The target is the mRNA interferase YoeB from the Microgenomates group.

Target sequence: MIAKFSPQLQKELEKIYQKEKKLSDRIEKQIELFEENSKHPSLRTHKLSGNLKDMWSISVTSSMRMIYMKLDEDNALFVKIGTHDEVYEK

Starting nanobody, numbered sequentially along the chain: QVQLVESGGGLVRTGGSLRLSCAASGSTIRNYRVKWYRQAPGLQREWIATILTDGSVSYASSVEGRFTGSRENEETVYLYLNNLEPEDTAVYYCEVYIIVVGRSYWGQGTQVTVSS

Folding the sequences together gives this model.
């Protein structure tokens, strides 16, 4: 799976890189793992429902997740990162 | 800013060996996938190996069995070049793509020259 990032998320990720080193390192590790095996158990991947149907979630930390959509069988577009409340409220 | 530096190139005879190094300044290389490329004069840059953060390595068929990628410490990634042939003569580069920055970083390269 190839991970792509929306422009807005990429800007947010760059801010994390500058201000939150541990979270930045964790994002790098989880995205590498996703690209190697998007079904790896540590990702805790699951499909969302309701207004977020056709979107998927992976774990970054115990409290933080990233949301993506499948563009096709080989490509995923990540669009959001946040806590459970921040991600699922939208 | 991340700066990559390759080292360990040189002149070696056919059948010889070299160890290339890739090091980063401004960040810890252990957190990133490292890719090795080479470019011979007049040819396009060729991917030769990818070293994942967990230390597993994939290779191009042209070098598999002769080259070995390794993470031996948190600051440096190595590429061992064995059984070198004149066709292996090239400038060797390492590349890191940092997802949270959205940018690739390249070193300036290290020359490997294999004489017959």
């Amino acid at each position: 799976m190839i991970a792509k990032f929306s422009p807005q998320l990429q800007k947010e990720l760059e801010k994390i890189y500058q201000k939150e080193k541990k979270l930045s390192d964790r994002i790098e590790k989880q995205i590498e793992l996703f690209e190697e095996n998007s079904k790896h158990p540590s990702l805790r991947t699951h499909k969302l429902s309701g207004n977020l149907k056709d979107m998927w979630s992976i774990s970054v930390t115990s409290s933080m997740r990233m949301i993506y959509m499948k563009l096709d069988e080989d490509n995923a577009l990540f669009v959001k990162i946040g806590t459970h409340d921040e991600v699922y409220e939208k | 800013q991340v700066q990559l530096v390759e080292s360990g190139g040189g002149l070696v005879r056919t059948g010889g060996s070299l160890r290339l190094s890739c090091a980063a300044s401004g960040s810890t290389i252990r957190n990133y996938r490292v890719k090795w490329y080479r470019q011979a004069p007049g040819l396009q840059r060729e991917w030769i190996a990818t070293i994942l953060t967990d230390g597993s390595v994939s290779y191009a068929s042209s070098v598999e069995g002769r080259f070995t990628g390794s993470r031996e410490n948190e600051e440096t990634v190595y590429l061992y070049l064995n059984n070198l042939e004149p066709e292996d003569t090239a400038v060797y580069y390492c590349e890191v793509y940092i997802i949270v920055v959205g940018r690739s970083y390249w070193g300036q390269g290290t020359q490997v020259t294999v004489s017959s």

Every gain, loss and neutral result described here, like every structure, is computed rather than measured.

What happens when Ser27, in the nanobody's CDR1, changes to Asn? The substitution is predicted to be neutral. Serine only grazes the target's Tyr17 and Lys21, whereas asparagine hydrogen-bonds to Tyr17, and the binder's Ile98 also comes to rest against that tyrosine. These additions bring no clear gain, so the starting design remains the incumbent, the best so far on which each trial builds.

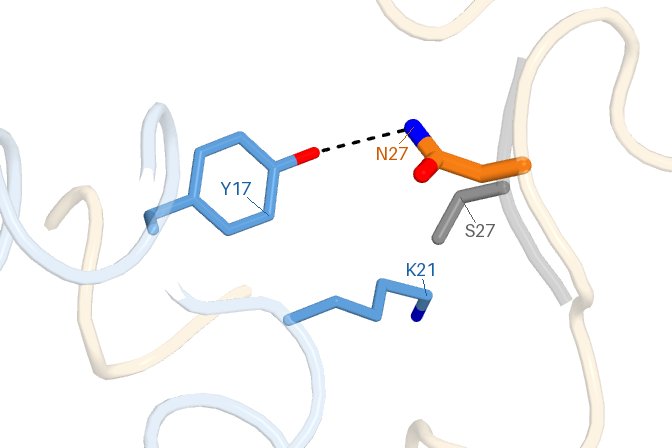
Ser27 to Asn near target Tyr17 and Lys21, with the old side chain gray, the new one orange and target residues blue. Throughout, dashed lines are the polar contacts of just the one model drawn; the text goes by what most predictions agree on, which may be fewer bonds.

How does Asn31 to Ser, also in CDR1, fare? Predicted binding is stronger, and this design becomes the incumbent. Asparagine both hydrogen-bonds to and presses against the target's Asp25, while serine keeps just the bond. The smaller donor may fit more comfortably. Binder Ile98 again meets target Tyr17, though that contact accompanied no gain in the previous trial.

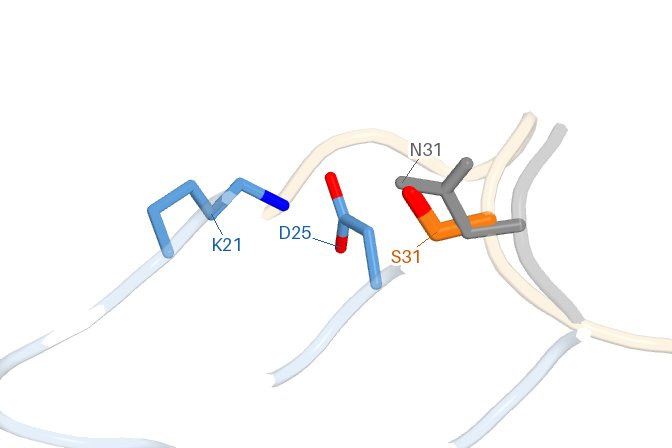
Asn31 to Ser, with target Lys21 and Asp25.

What follows from Ile98 to Tyr together with Ile99 to Tyr in CDR3? The pair is predicted to be severely damaging. In the incumbent, Ile98 lies against the target's Tyr17, while Ile99 contacts Phe5, Glu28 and Ile31 and makes backbone hydrogen bonds to Gln10 and Glu28. The variant cannot be placed reliably on the target. The rings may be too bulky, but either substitution could be responsible.

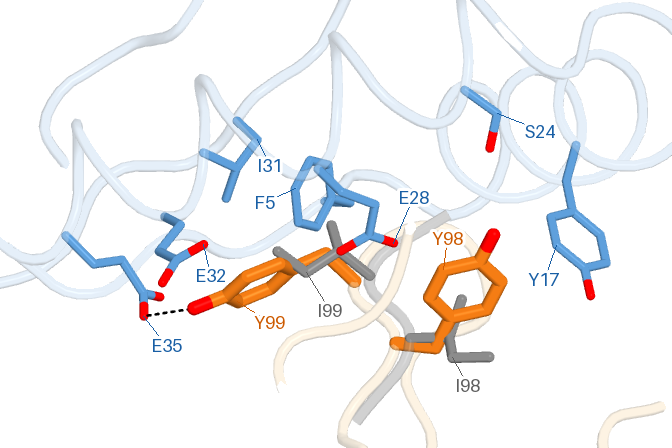
Ile98 to Tyr and Ile99 to Tyr, with target Phe5, Tyr17, Glu28 and Ile31 among the residues shown.

What does Arg33 to Asn do in CDR1? Predicted binding is much weaker. Arginine lies along the target's Glu32 and forms salt bridges with both Glu32 and Glu35, whereas the variant has no dependable bound arrangement. Asparagine is short and uncharged, so it probably cannot serve this acidic patch.

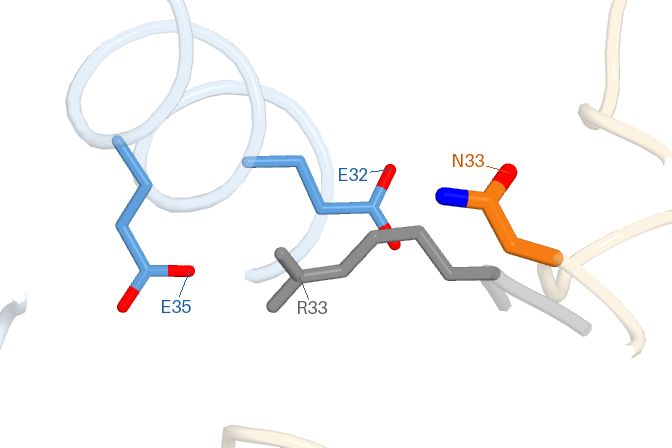
Arg33 to Asn, with target Glu32 and Glu35.

What comes of combining Leu52 to Tyr in CDR2 with Ile99 to Thr in CDR3? The combination is predicted to be deleterious. Tyrosine touches the target's Glu32 and Glu36 just as leucine does. Threonine keeps the Phe5 contact and the backbone bonds and adds a hydrogen bond to Glu28, but gives up isoleucine's packing against Glu28 and Ile31. Binder Val100 also loses its packing against Glu28. Reduced nonpolar contact is a plausible cause, although the trial does not separate the substitutions.

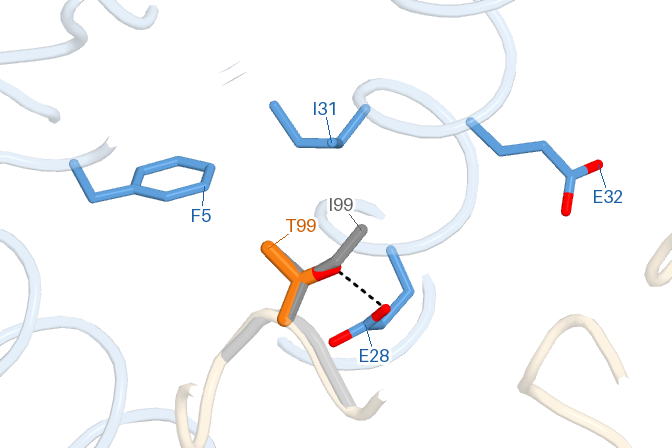
Ile99 to Thr, with target Phe5, Glu28, Ile31 and Glu32.

How does the design respond to Tyr32 to Arg in CDR1? The substitution is predicted to be highly damaging. Tyrosine rests against the target's Glu28, and with arginine there is no trustworthy model of the complex. A positive charge might seem suited to a glutamate, but the flat ring may supply a fit that a flexible chain cannot.

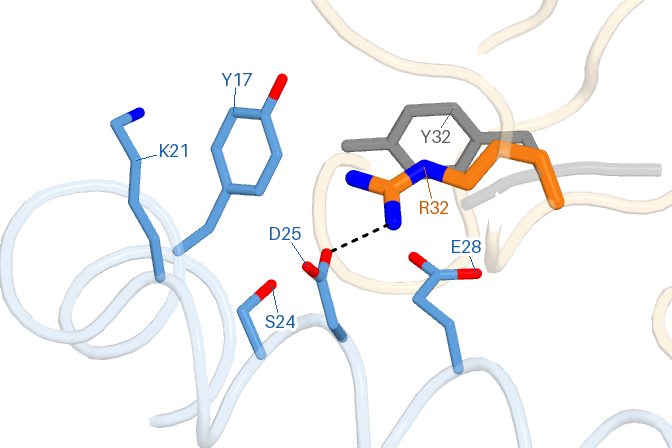
Tyr32 to Arg, with target Tyr17, Lys21, Ser24, Asp25 and Glu28.

And Thr53 to Asn in CDR2? Predicted binding is far weaker. Threonine sits against the target's Glu32 and hydrogen-bonds to it through both side chain and backbone, while the variant's placement is uncertain. Since asparagine can also form hydrogen bonds, threonine's shape, branched next to the backbone, may matter more than its polarity.

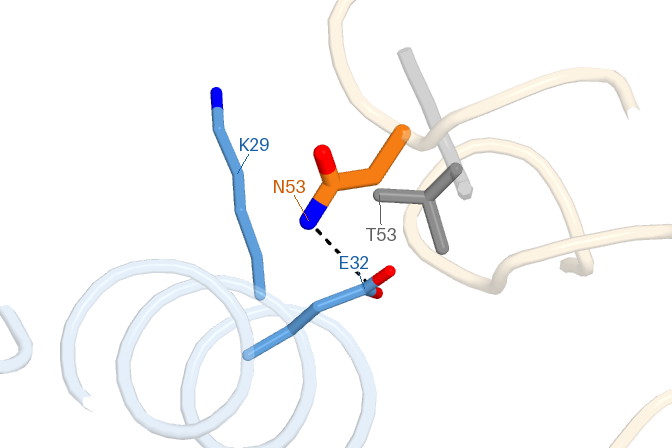
Thr53 to Asn, with target Lys29 and Glu32.

What about Thr53 to Ile along with Ser56 to Arg, both in CDR2? Together they are predicted to be advantageous, and both enter the incumbent. Isoleucine loses the side-chain hydrogen bond to the target's Glu32, but keeps the backbone bond and packs against Glu28 as well as Glu32. Ser56 has no lasting contact, and arginine merely brushes Glu36. The gain comes even though binder Asp54 now lies near the similarly charged Glu32. Broader packing or added positive charge could explain it, so neither substitution earns sole credit.

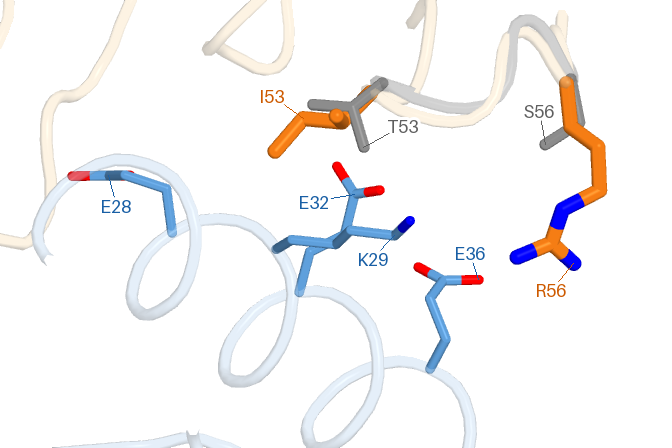
Thr53 to Ile and Ser56 to Arg, with target Glu28, Lys29, Glu32 and Glu36.

What is the effect of Val100 to Asn in CDR3? It is predicted to be strongly deleterious. Valine nestles among the target's Leu13, Tyr17 and Ile27, while its backbone hydrogen-bonds to Gln10, Glu28 and the backbone of Glu14. No reliable complex emerges with asparagine, probably because a polar amide is poorly satisfied in such hydrophobic surroundings.

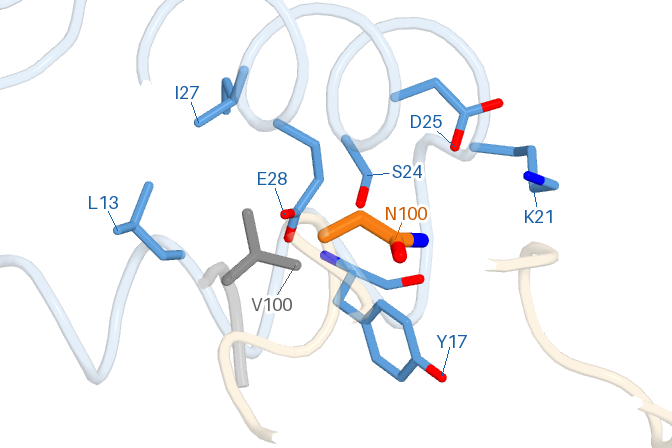
Val100 to Asn, laid onto the earlier design's pose, with target Leu13, Tyr17, Ile27 and nearby residues.

How does Ser27 to Asp in CDR1 turn out? The substitution is predicted to be beneficial and joins the incumbent. Serine has no steady partner, but aspartate hydrogen-bonds to the target's Tyr17 and forms a salt bridge with Lys21. Binder Tyr32 also gains a hydrogen bond to Lys21. Asparagine at position 27 bonded to Tyr17 without benefit, which suggests that the charge matters, although that trial used an earlier design.

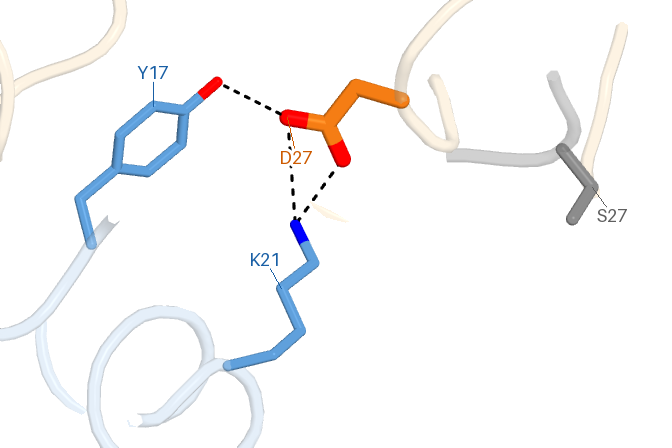
Ser27 to Asp, with the old binder laid onto the new pose beside target Tyr17 and Lys21.

What happens with Ser31 to Tyr in CDR1? Predicted binding is much weaker. The ring lies against the target's Asp25, but serine's hydrogen bond to that residue is gone. Bulk appears to be a poor replacement for a small, well-placed donor.

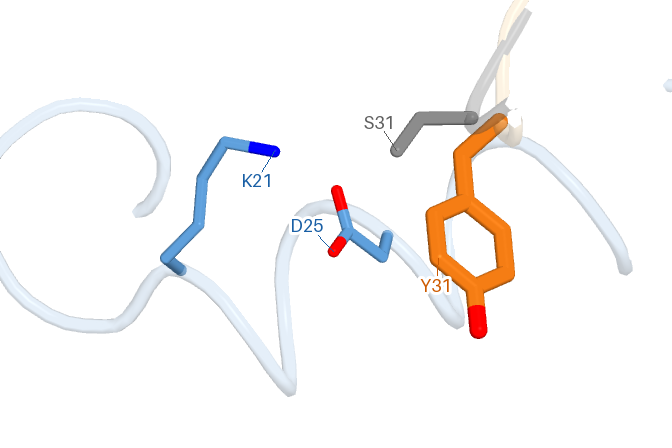
Ser31 to Tyr, with target Lys21 and Asp25.

And Ser31 to Leu? This substitution is predicted to be very damaging. Leucine cannot replace the hydrogen bond to the target's Asp25 and finds no stable contact. Binder Asp27 loses its bonds to Tyr17 and Lys21, and Tyr32 its bond to Lys21, while the binder's Thr28 and Arg30 engage Tyr17 instead. The pattern suggests that a small polar residue at position 31 helps hold CDR1 in place.

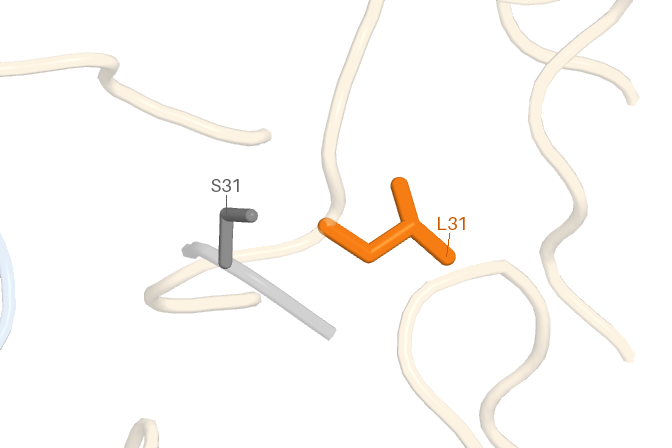
Ser31 to Leu, with the old binder laid onto the new pose and no target residue close enough to draw.

What does Gly102 to Leu do in CDR3? It is predicted to be tolerated, and the incumbent stands. Glycine hardly reaches the target's Gln10, whereas leucine packs against Gln10 and Phe5. The binder's Ser31, Ile99 and Val101 gain contacts with Lys21, Glu32 and Glu14, respectively. However, Ile99 and Val100 lose their backbone bonds to Gln10, and Val100 its bond to Glu14, so gains and losses seem to cancel.

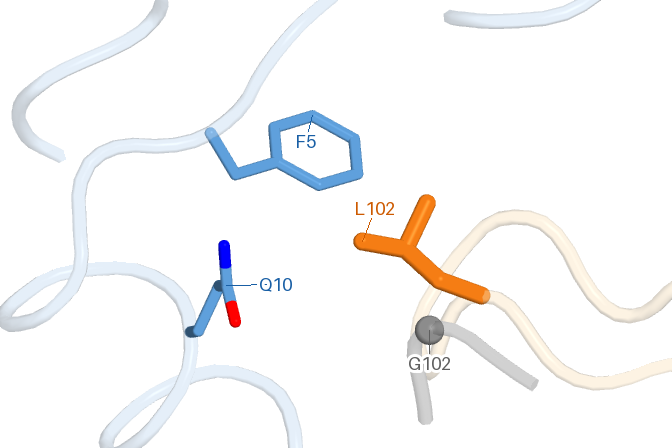
Gly102 to Leu, with target Phe5 and Gln10.

How does Leu52 to Lys in CDR2 compare? Predicted binding is essentially unchanged, so leucine stays. Lysine preserves the packing against the target's Glu32 and Glu36 and adds a salt bridge to Glu36. That pairing may barely repay the cost of displacing water and restraining a flexible side chain.

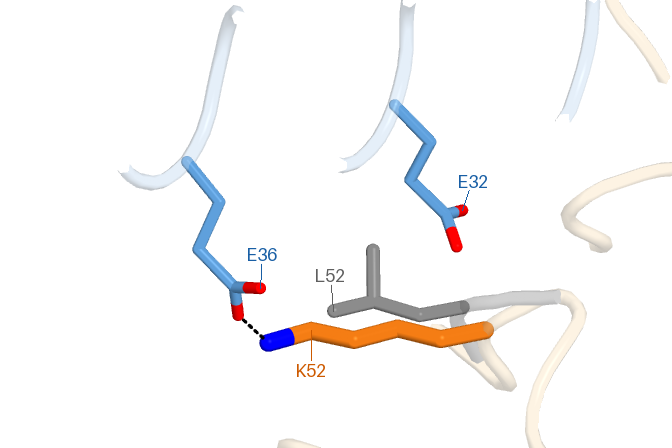
Leu52 to Lys, with target Glu32 and Glu36.

What results from Thr28 to Asp in CDR1? The substitution is predicted to be severely deleterious. Threonine has no persistent target contact, and aspartate only skims the target's Tyr17. Yet binder Asp27 loses its bonds to Tyr17 and Lys21, and Ser31 its bond to Asp25, while binder Arg30 settles against Tyr17 and Lys21. A second negative charge beside Asp27 may rearrange the loop.

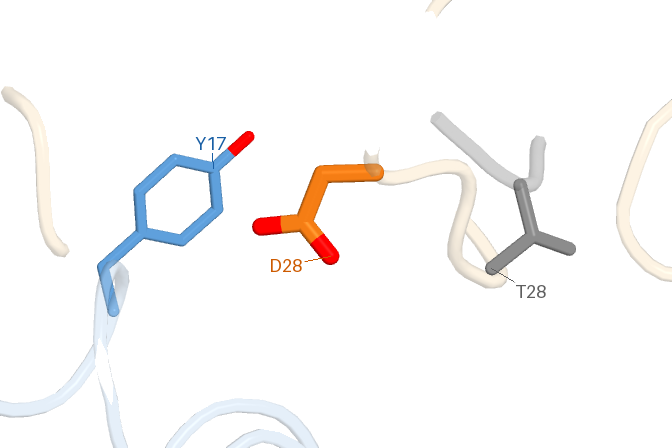
Thr28 to Asp, with the old binder laid onto the new pose beside target Tyr17.

What about Arg56 to Lys in CDR2? The exchange is predicted to be neutral, and arginine is retained. Its glancing contact with the target's Glu36 disappears, so that contact probably contributes little. Both residues are positive, which leaves the value of the charge itself untested.

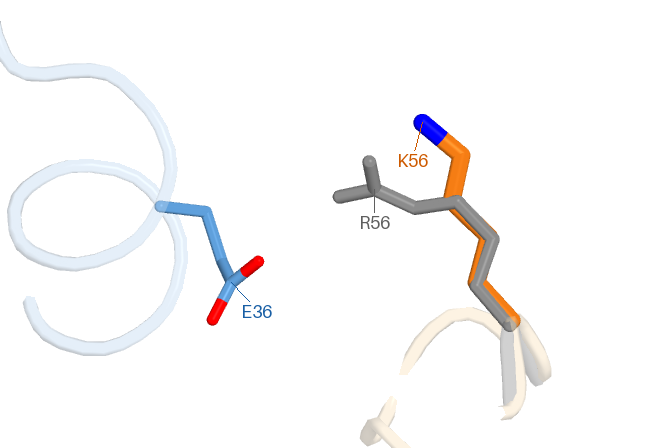
Arg56 to Lys, with target Glu36.

How do Arg33 to Tyr in CDR1 and Leu52 to Trp in CDR2 fare together? Predicted binding is far weaker. The incumbent has a salt bridge from Arg33 to the target's Glu35 and packs Leu52 against Glu32 and Glu36, but the variant finds no convincing placement. Losing the charge fits the earlier result with Asn33, though the bulky tryptophan may also contribute.

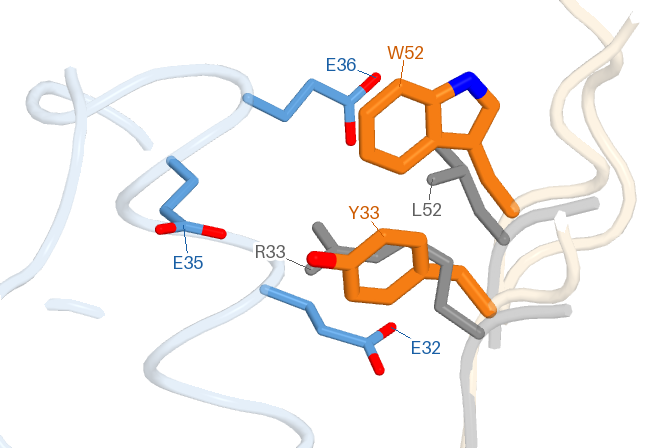
Arg33 to Tyr and Leu52 to Trp, with target Glu32, Glu35 and Glu36.

What does Thr28 to Ile do in CDR1? It is predicted to be tolerated, with no gain over the incumbent. Neither side chain holds a contact with the target. Isoleucine is uncharged and branched like threonine, so it may leave the loop undisturbed where aspartate does not.

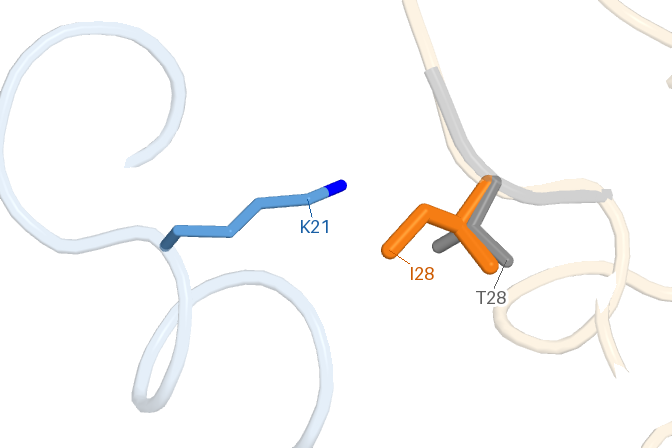
Thr28 to Ile, with target Lys21.

What follows from Leu52 to Arg in CDR2? Predicted binding is about the same, and leucine remains. Arginine still packs against the target's Glu32, but trades packing on Glu36 for a salt bridge to it. As with lysine, pairing with this glutamate brings no evident advantage.

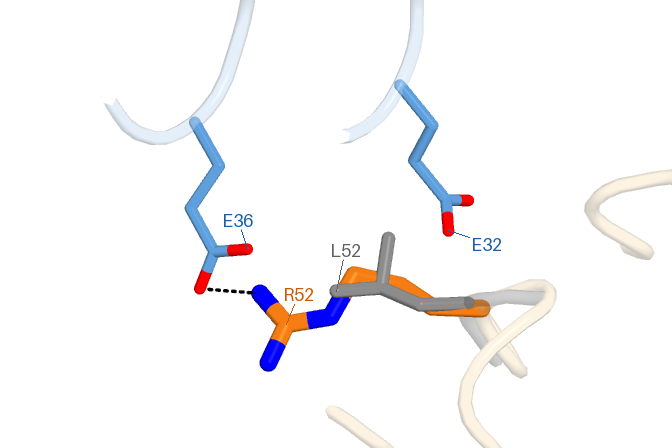
Leu52 to Arg, with target Glu32 and Glu36.

The best design overall carries Ser27 to Asp, Asn31 to Ser, Thr53 to Ile and Ser56 to Arg. Its predicted binding is much stronger than that of the starting nanobody, and its interface is modelled with confidence.

Final sequence: QVQLVESGGGLVRTGGSLRLSCAASGDTIRSYRVKWYRQAPGLQREWIATILIDGRVSYASSVEGRFTGSRENEETVYLYLNNLEPEDTAVYYCEVYIIVVGRSYWGQGTQVTVSS

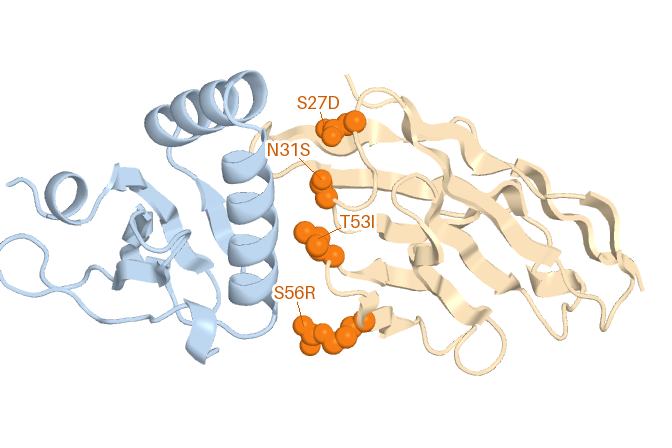
The whole final complex, with the target pale blue, the binder pale orange and the side chains that differ from the start as orange spheres.

Against this largely helical site, the predictions favor compact hydrophobic side chains in CDR3. The binder's Ile98 and Val101 cover target Tyr17, Ile99 meets Phe5 and Ile31, and Val100 sits among Leu13, Tyr17 and Ile27, with backbone bonds to Gln10, Glu14 and Glu28 securing the loop.

In CDR1 they favor aspartate at 27 for the target's Lys21 and Tyr17, a small hydrogen-bond donor at 31 for Asp25, tyrosine at 32 against Glu28, and arginine at 33 for Glu35. In CDR2 they favor a branched residue at 53 against Glu32, best as isoleucine accompanied by Arg56, while position 52 accepts leucine, lysine or arginine about equally.

The predictions argue against aspartate at binder position 28, large side chains at 31, arginine at 32, asparagine at 33, 53 or 100, and paired tyrosines at 98 and 99. Although the site is rich in acidic residues, an extra salt bridge or hydrogen bond is not enough by itself to improve predicted binding.